The site on this acyl carrier protein from Hyphomicrobiales posed a problem of mixed chemistry. Small aliphatic side chains from its helices lay beside a polar stretch carrying both arginine and aspartate, so an antibody Fv had to cover a greasy surface while accommodating charges of both signs. The structures here were computed, and every statement about binding is inferred from them without any measurement.

Target sequence: MDKQADVISRLQAIFREELDLPNLQISPQSTPDDVDGWDSLATIRIVAAVEREFDREFEAAQIESIRSVADLISMIAA

Starting Fv, numbered sequentially along each chain: VH: QVQLVQSGAEVKKPGASVKVSCKASGYTFTDGRLNWVRQAPGQGLEWMGEIIPIFGLAYYDEKFQGRVTMTRDTSISTAYMELSRLRSDDTAVYYCARVGEPGNKNFDYWGQGTTVTVSS VL: DIQMTQSPSFLSASVGDRVTITCRASQSIKDYLAWYQQKPEKAPKRLIYKASTLDSGVPSRFSGSGSGTEFTLTISSLQPEDFATYYCQQDYNYPLTFGQGTKLEIK

Structure prediction before any mutation:
Amino acid sequence: MDKQADVISRLQAIFREELDLPNLQISPQSTPDDVDGWDSLATIRIVAAVEREFDREFEAAQIESIRSVADLISMIAA
Amino acid sequence: QVQLVQSGAEVKKPGASVKVSCKASGYTFTDGRLNWVRQAPGQGLEWMGEIIPIFGLAYYDEKFQGRVTMTRDTSISTAYMELSRLRSDDTAVYYCARVGEPGNKNFDYWGQGTTVTVSS
Amino acid sequence: DIQMTQSPSFLSASVGDRVTITCRASQSIKDYLAWYQQKPEKAPKRLIYKASTLDSGVPSRFSGSGSGTEFTLTISSLQPEDFATYYCQQDYNYPLTFGQGTKLEIK
């Protein structure tokens, strides 16, 4: 299976759920400025869901550094 | 020490393609993100795109969409940039550059550059 | 796209001078700005990121300031090895964009 398609589709499902935007499309270039409702509180909810989905634990400094979906993808990969 | 070593200079004719390699060492290749930046003679720096090596996910400046492909081979810690349908204004030095930490989108280490000359 | 405009394009100064280079963004980029030094025939070298954080190994005579749309790179006492072209780069949002560059000549 193509790993990149899998990670984007799993993240998209999380974003749709946490932002209540069932038709949202995301890409690695997506940012809080581009995605409706993606504010600081939403970031906390999204990160919690990502930790569950990908069986990860992130440091506060990492979470505070998130500025795009590409950042999330890099954190999942690490 | 982090090192990015690029392939050698290329001379190409209009309409051809070029593939530049960037071999990484001194860090875990899949932990960083690699970017490609070019510089035409006497000109400034121009961002082309980024690849996330672990997933092979790449995304490009709109200007290059459809002509550029960024790939990697994780087994040899090497990233590639291929630019197709070359024209004379693609003559430039092409750099690979690393983003070492999430949240940064600036470049702490750069390759030495690869000169690509497109002339008829 | 976020456009980055540097001034001046060319600057000539003497060893020991205080030099200031300005970078302006077409919209707010908060403090997500980096400065690079590029010497002839060489790759750029990062000097500063996050507007004011000095990179490891960069001499303390280099400093950066600013936020929002206006940023400055300052060299407090110019040295002969500071002859180079300097670029700003916004790393706030995609596509990543650079200023046009400032060529610094030492008299």

In the starting model, heavy-chain I52, I54, F55 and L57 of CDR-H2 covered the helical surface around target V7, I73 and A77, with heavy-chain Y59 on a neighbouring loop. Heavy-chain R33 and K105 paired with target D71, while light-chain Y32, D91 and Y92 surrounded target R67. Each mutant was made from, and compared with, the best design so far, called the working design.

Heavy-chain Y59N was predicted to weaken binding and was set aside. The tyrosine had rested against target P28 and Q29, and a small polar amide was probably a poor substitute for a ring lying on proline. The mutant could not be placed reliably, so its own contacts were unknown.

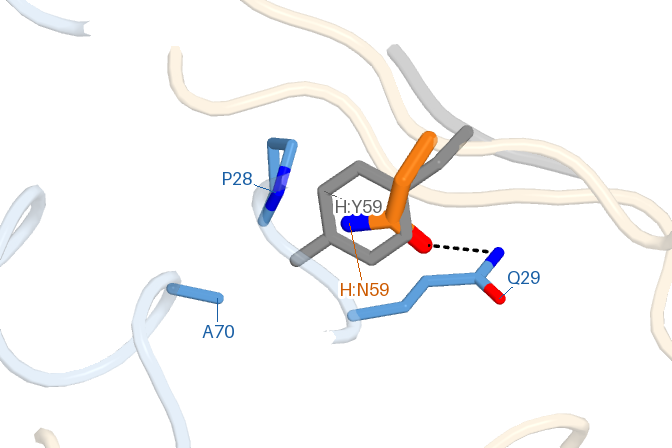
Heavy-chain Y59N near target P28, Q29 and A70, with the old side chain gray, the new one orange and target residues blue. Throughout, dashed lines are the polar contacts of just the one model drawn; the text counts only contacts that most of the models share.

With light-chain D91L, predicted affinity decreased sharply, and the aspartate stayed. This CDR-L3 residue had held target R67 through a salt bridge and a backbone hydrogen bond. No trustworthy pose emerged for the mutant, but replacing a carboxylate with hydrocarbon beside a positive charge was a likely cause.

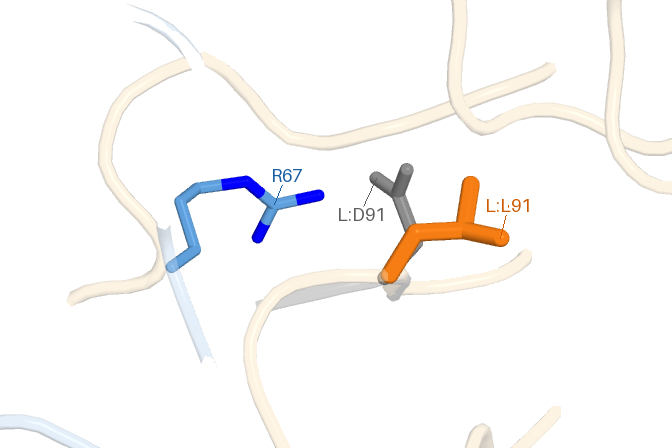
Light-chain D91L beside target R67, with the mutant laid onto the earlier design's pose.

Heavy-chain K105D, in CDR-H3, was expected to be a much weaker binder and was dropped. Although close to the like charge of target R67, the lysine had formed a salt bridge with target D71 and a hydrogen bond to S68. The mutant's placement was uncertain, but reversing the charge presumably turned attraction to D71 into repulsion.

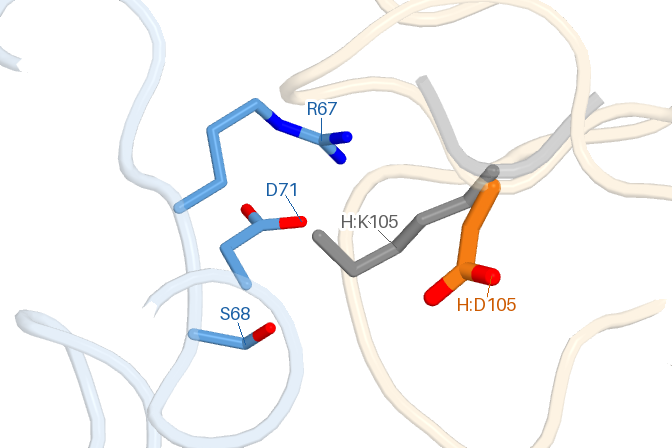
Heavy-chain K105D with target R67, S68 and D71.

Heavy-chain G56H was predicted to be deleterious, so the glycine remained. It had only grazed target Q4, and the histidine mutant gave no dependable pose, so contacts did not explain the result. CDR-H2 may have needed the small size or backbone freedom of glycine here.

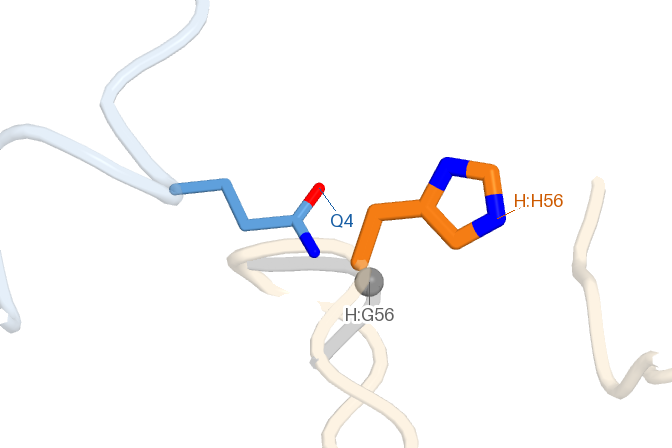
Heavy-chain G56H near target Q4.

Light-chain Y32F was predicted to be neutral, leaving the working design unchanged. Phenylalanine lay against target R67 just as tyrosine had. This suggested that the useful part of this CDR-L1 residue was the ring, a good partner for arginine, and that the hydroxyl added little.

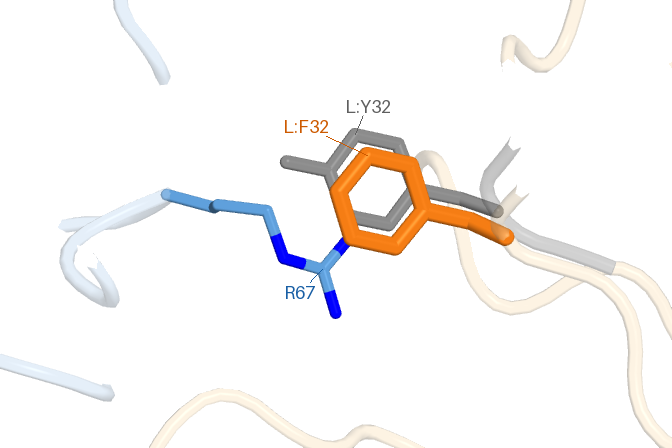
Light-chain Y32F beside target R67.

Heavy-chain Y59F was predicted to strengthen binding and became the working design. The ring stayed on target P28 and Q29 and also reached A70, while heavy-chain L57 traded its contact with target I73 for one with P28. Taken with the asparagine mutant, this suggested that the position suited an aromatic ring, preferably without a polar tip.

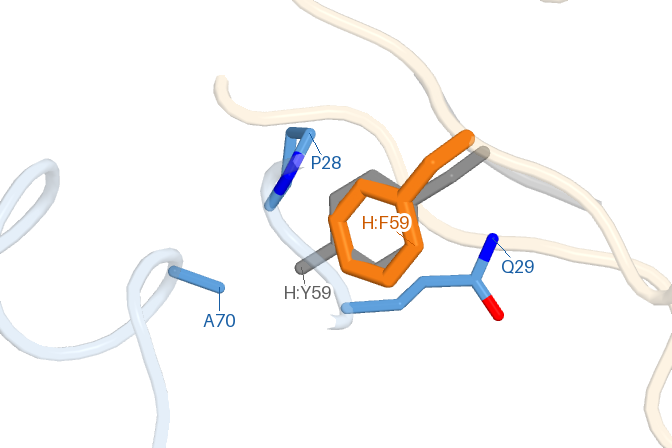
Heavy-chain Y59F with target P28, Q29 and A70.

With heavy-chain L57I, predicted affinity increased, and the mutation was carried forward alongside Y59F. Isoleucine kept the leucine's contacts with target Q4, I8 and P28 and recovered the one with I73. Because the two side chains are isomers, the gain probably came from shape, with branching nearer the backbone fitting better against the two helices.

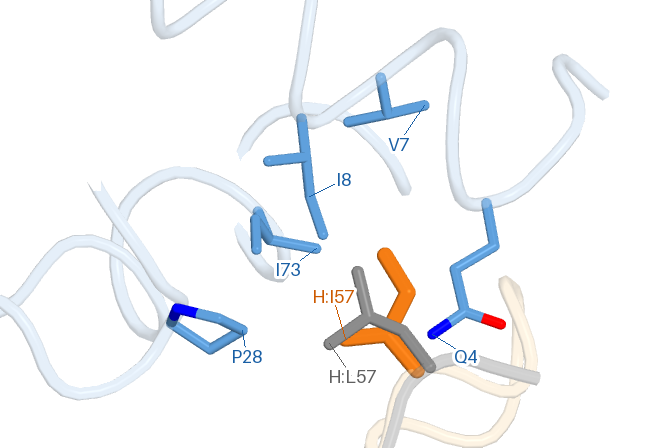
Heavy-chain L57I among target Q4, V7, I8, P28 and I73.

For light-chain Y92W, predicted binding was weaker, and tyrosine was retained. It had made a hydrogen bond to target D33 and a backbone hydrogen bond to R67, whereas tryptophan merely leaned on R67. Hydrogen bonds from heavy-chain G103 to target R67 and from heavy-chain K105 to target S68 also disappeared. The larger ring, lacking a hydroxyl, seemed to unsettle the polar network more than new packing elsewhere could repay.

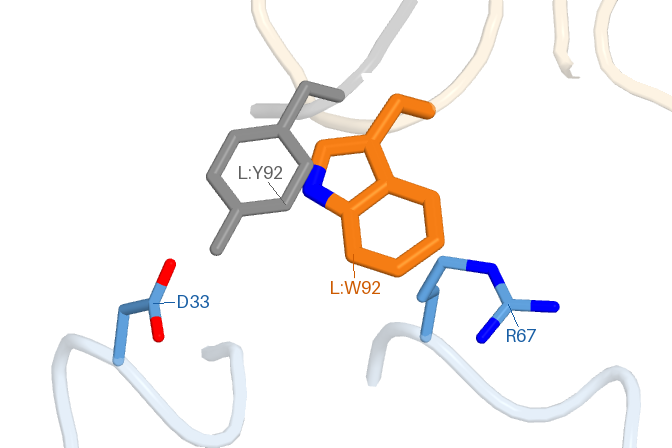
Light-chain Y92W with target D33 and R67.

Light-chain Y32G was predicted to weaken binding and was not kept. Without a side chain, the position lost its packing against target R67 and had no lasting contact. The light-chain Y92 backbone also let go of R67, as heavy-chain K105 did of target S68. Since phenylalanine had been tolerated, the ring probably helped hold the arginine in place for its other partners.

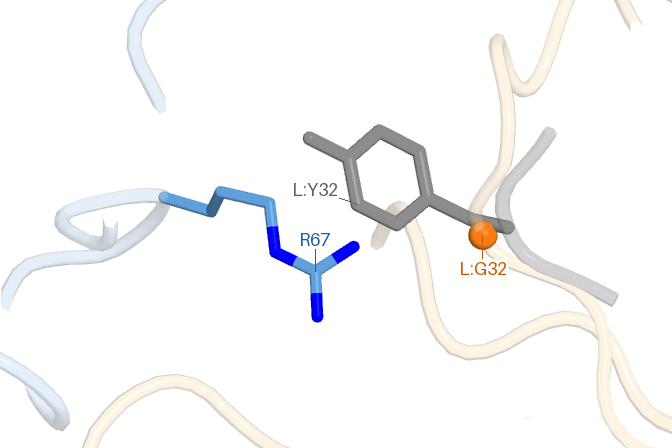
Light-chain Y32G beside target R67.

Heavy-chain R33L, in CDR-H1, was expected to be a weaker binder and was discarded. Arginine had lain across target A70 and formed a salt bridge with D71, while leucine only brushed S74. The backbone hydrogen bond from light-chain Y92 to target R67 was lost too. Leucine apparently lacked the reach and charge for this position, even though heavy-chain I52 gained a contact with target S74.

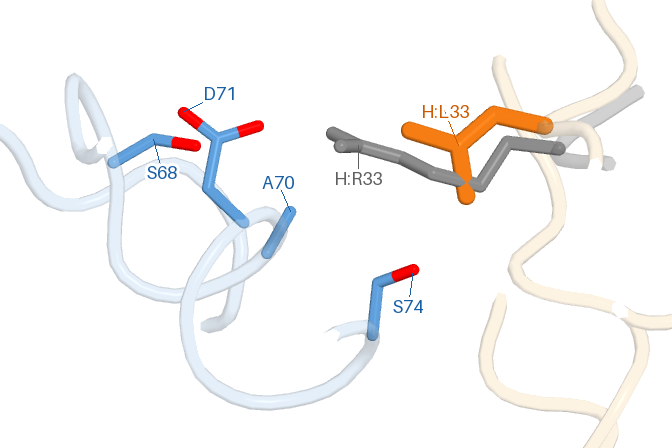
Heavy-chain R33L with target S68, A70, D71 and S74.

The reversion heavy-chain F59Y was predicted to be deleterious, so phenylalanine stayed. Both rings now touched target P28, Q29 and A70, so reaching A70 could not by itself explain the preference. Heavy-chain R33 exchanged its packing against target A70 for a hydrogen bond to S74. A cost of partly burying the hydroxyl would fit both comparisons of these rings, though the contacts did not establish it.

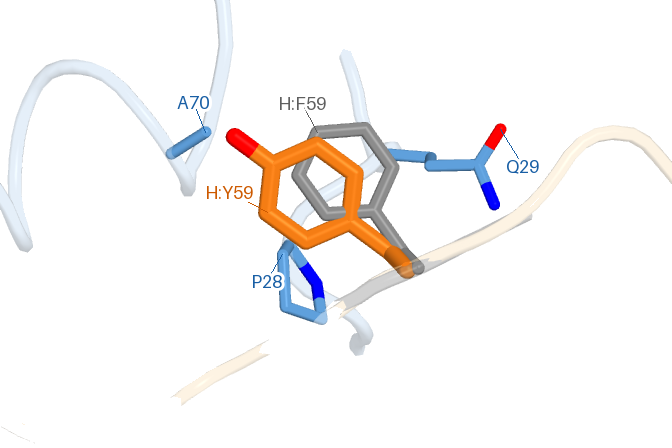
Heavy-chain F59Y with target P28, Q29 and A70.

With heavy-chain K105R, predicted affinity decreased, and lysine was kept. Arginine preserved the bonds to target S68 and D71, and added both packing against R67 and a hydrogen bond to its backbone. Elsewhere, light-chain N93 lost a hydrogen bond to target T31. Pressing a bulkier cation against R67 may have outweighed the added contacts, so size seemed to matter here as well as charge.

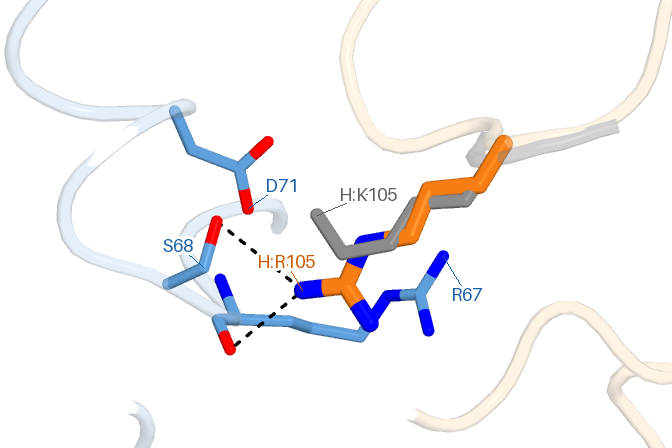
Heavy-chain K105R with target R67, S68 and D71.

Heavy-chain I54K was predicted to be beneficial and joined the working design. Lysine lay against target A77, as isoleucine had, and also hydrogen-bonded to its backbone. A77 sat at the C-terminal end of a helix, where free carbonyls would plausibly welcome an ammonium group. Heavy-chain R33 and I57 gained packing against target S74 and V7, respectively, although light-chain Y92 lost its packing against target D33 and light-chain N93 its hydrogen bond to target T31.

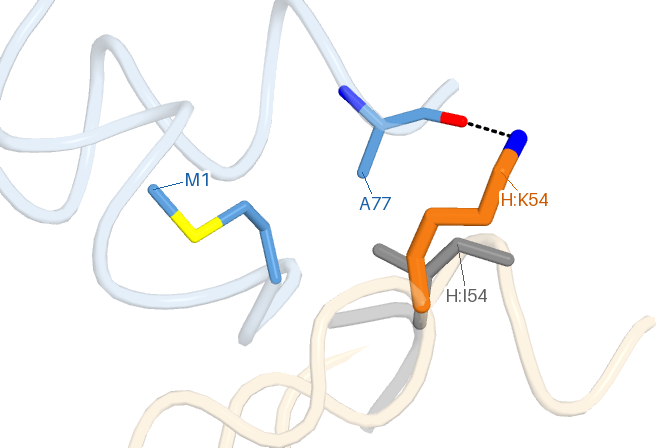
Heavy-chain I54K near target M1 and A77.

For heavy-chain E50W, predicted binding was weaker, and the glutamate remained. It had scarcely reached target A70, whereas tryptophan pressed against A70 and S74, and the Fv shifted on the target. New contacts formed, including a backbone hydrogen bond from heavy-chain A58 to target Q29, but heavy-chain R33 and I52 both came off target A70. The indole seemed to make room by displacing neighbours that had already fitted well.

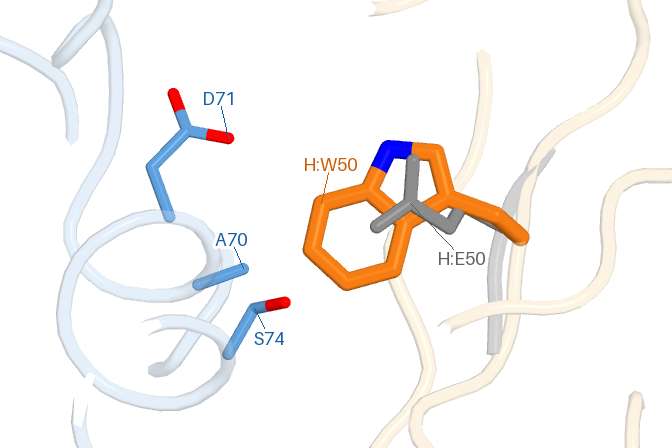
Heavy-chain E50W with target A70, D71 and S74, the old binder laid onto the new pose.

Heavy-chain I52V was predicted to weaken binding greatly and was rejected. Isoleucine had spanned target A70 and I73, about a helical turn apart, but valine reached only I73. Removing one methylene probably left a gap in the hydrophobic patch, although the contacts alone hardly accounted for so large an effect.

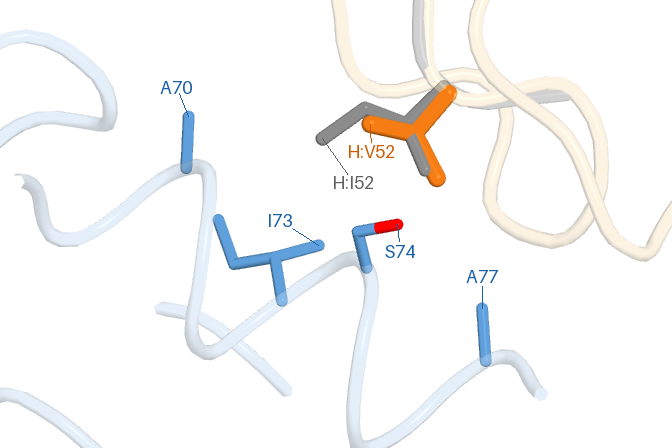
Heavy-chain I52V with target A70, I73, S74 and A77.

The best design of the series carried heavy-chain I54K/L57I/Y59F, all in CDR-H2. Its interface was modelled with confidence, and its predicted binding was much stronger than that of the starting Fv.

Final sequence: VH: QVQLVQSGAEVKKPGASVKVSCKASGYTFTDGRLNWVRQAPGQGLEWMGEIIPKFGIAFYDEKFQGRVTMTRDTSISTAYMELSRLRSDDTAVYYCARVGEPGNKNFDYWGQGTTVTVSS VL: DIQMTQSPSFLSASVGDRVTITCRASQSIKDYLAWYQQKPEKAPKRLIYKASTLDSGVPSRFSGSGSGTEFTLTISSLQPEDFATYYCQQDYNYPLTFGQGTKLEIK

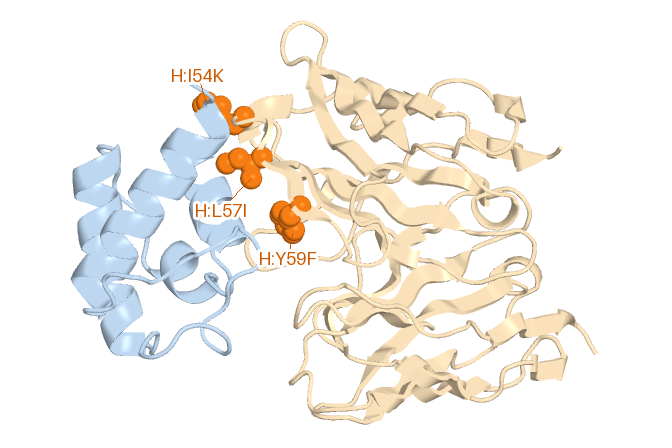
The whole final complex, with the target pale blue, the binder pale orange and the side chains that differ from the start as orange spheres.

On the nonpolar side of this site, the predictions favored closely fitted heavy-chain side chains: isoleucine at 52 across target A70 and I73, isoleucine at 57 between the helices, and phenylalanine at 59 against target P28 and Q29. Heavy-chain F55 also covered this patch but was never varied. At the helix end, they preferred lysine at heavy-chain 54, which could both pack and donate a hydrogen bond.

On the polar side, they favored heavy-chain R33 and K105 as positive partners for target D71. Around target R67 they favored an aspartate at light-chain 91, although its salt bridge was absent from the final model, an aromatic ring at light-chain 32, and a tyrosine at light-chain 92 that also bonded to target D33. They argued against removing or reversing these charges, shortening the packing side chains, or adding a hydroxyl at heavy-chain 59. They also disfavored the bulkier residues tried at heavy-chain 50, 56 and 105 and light-chain 92, even where those made new contacts.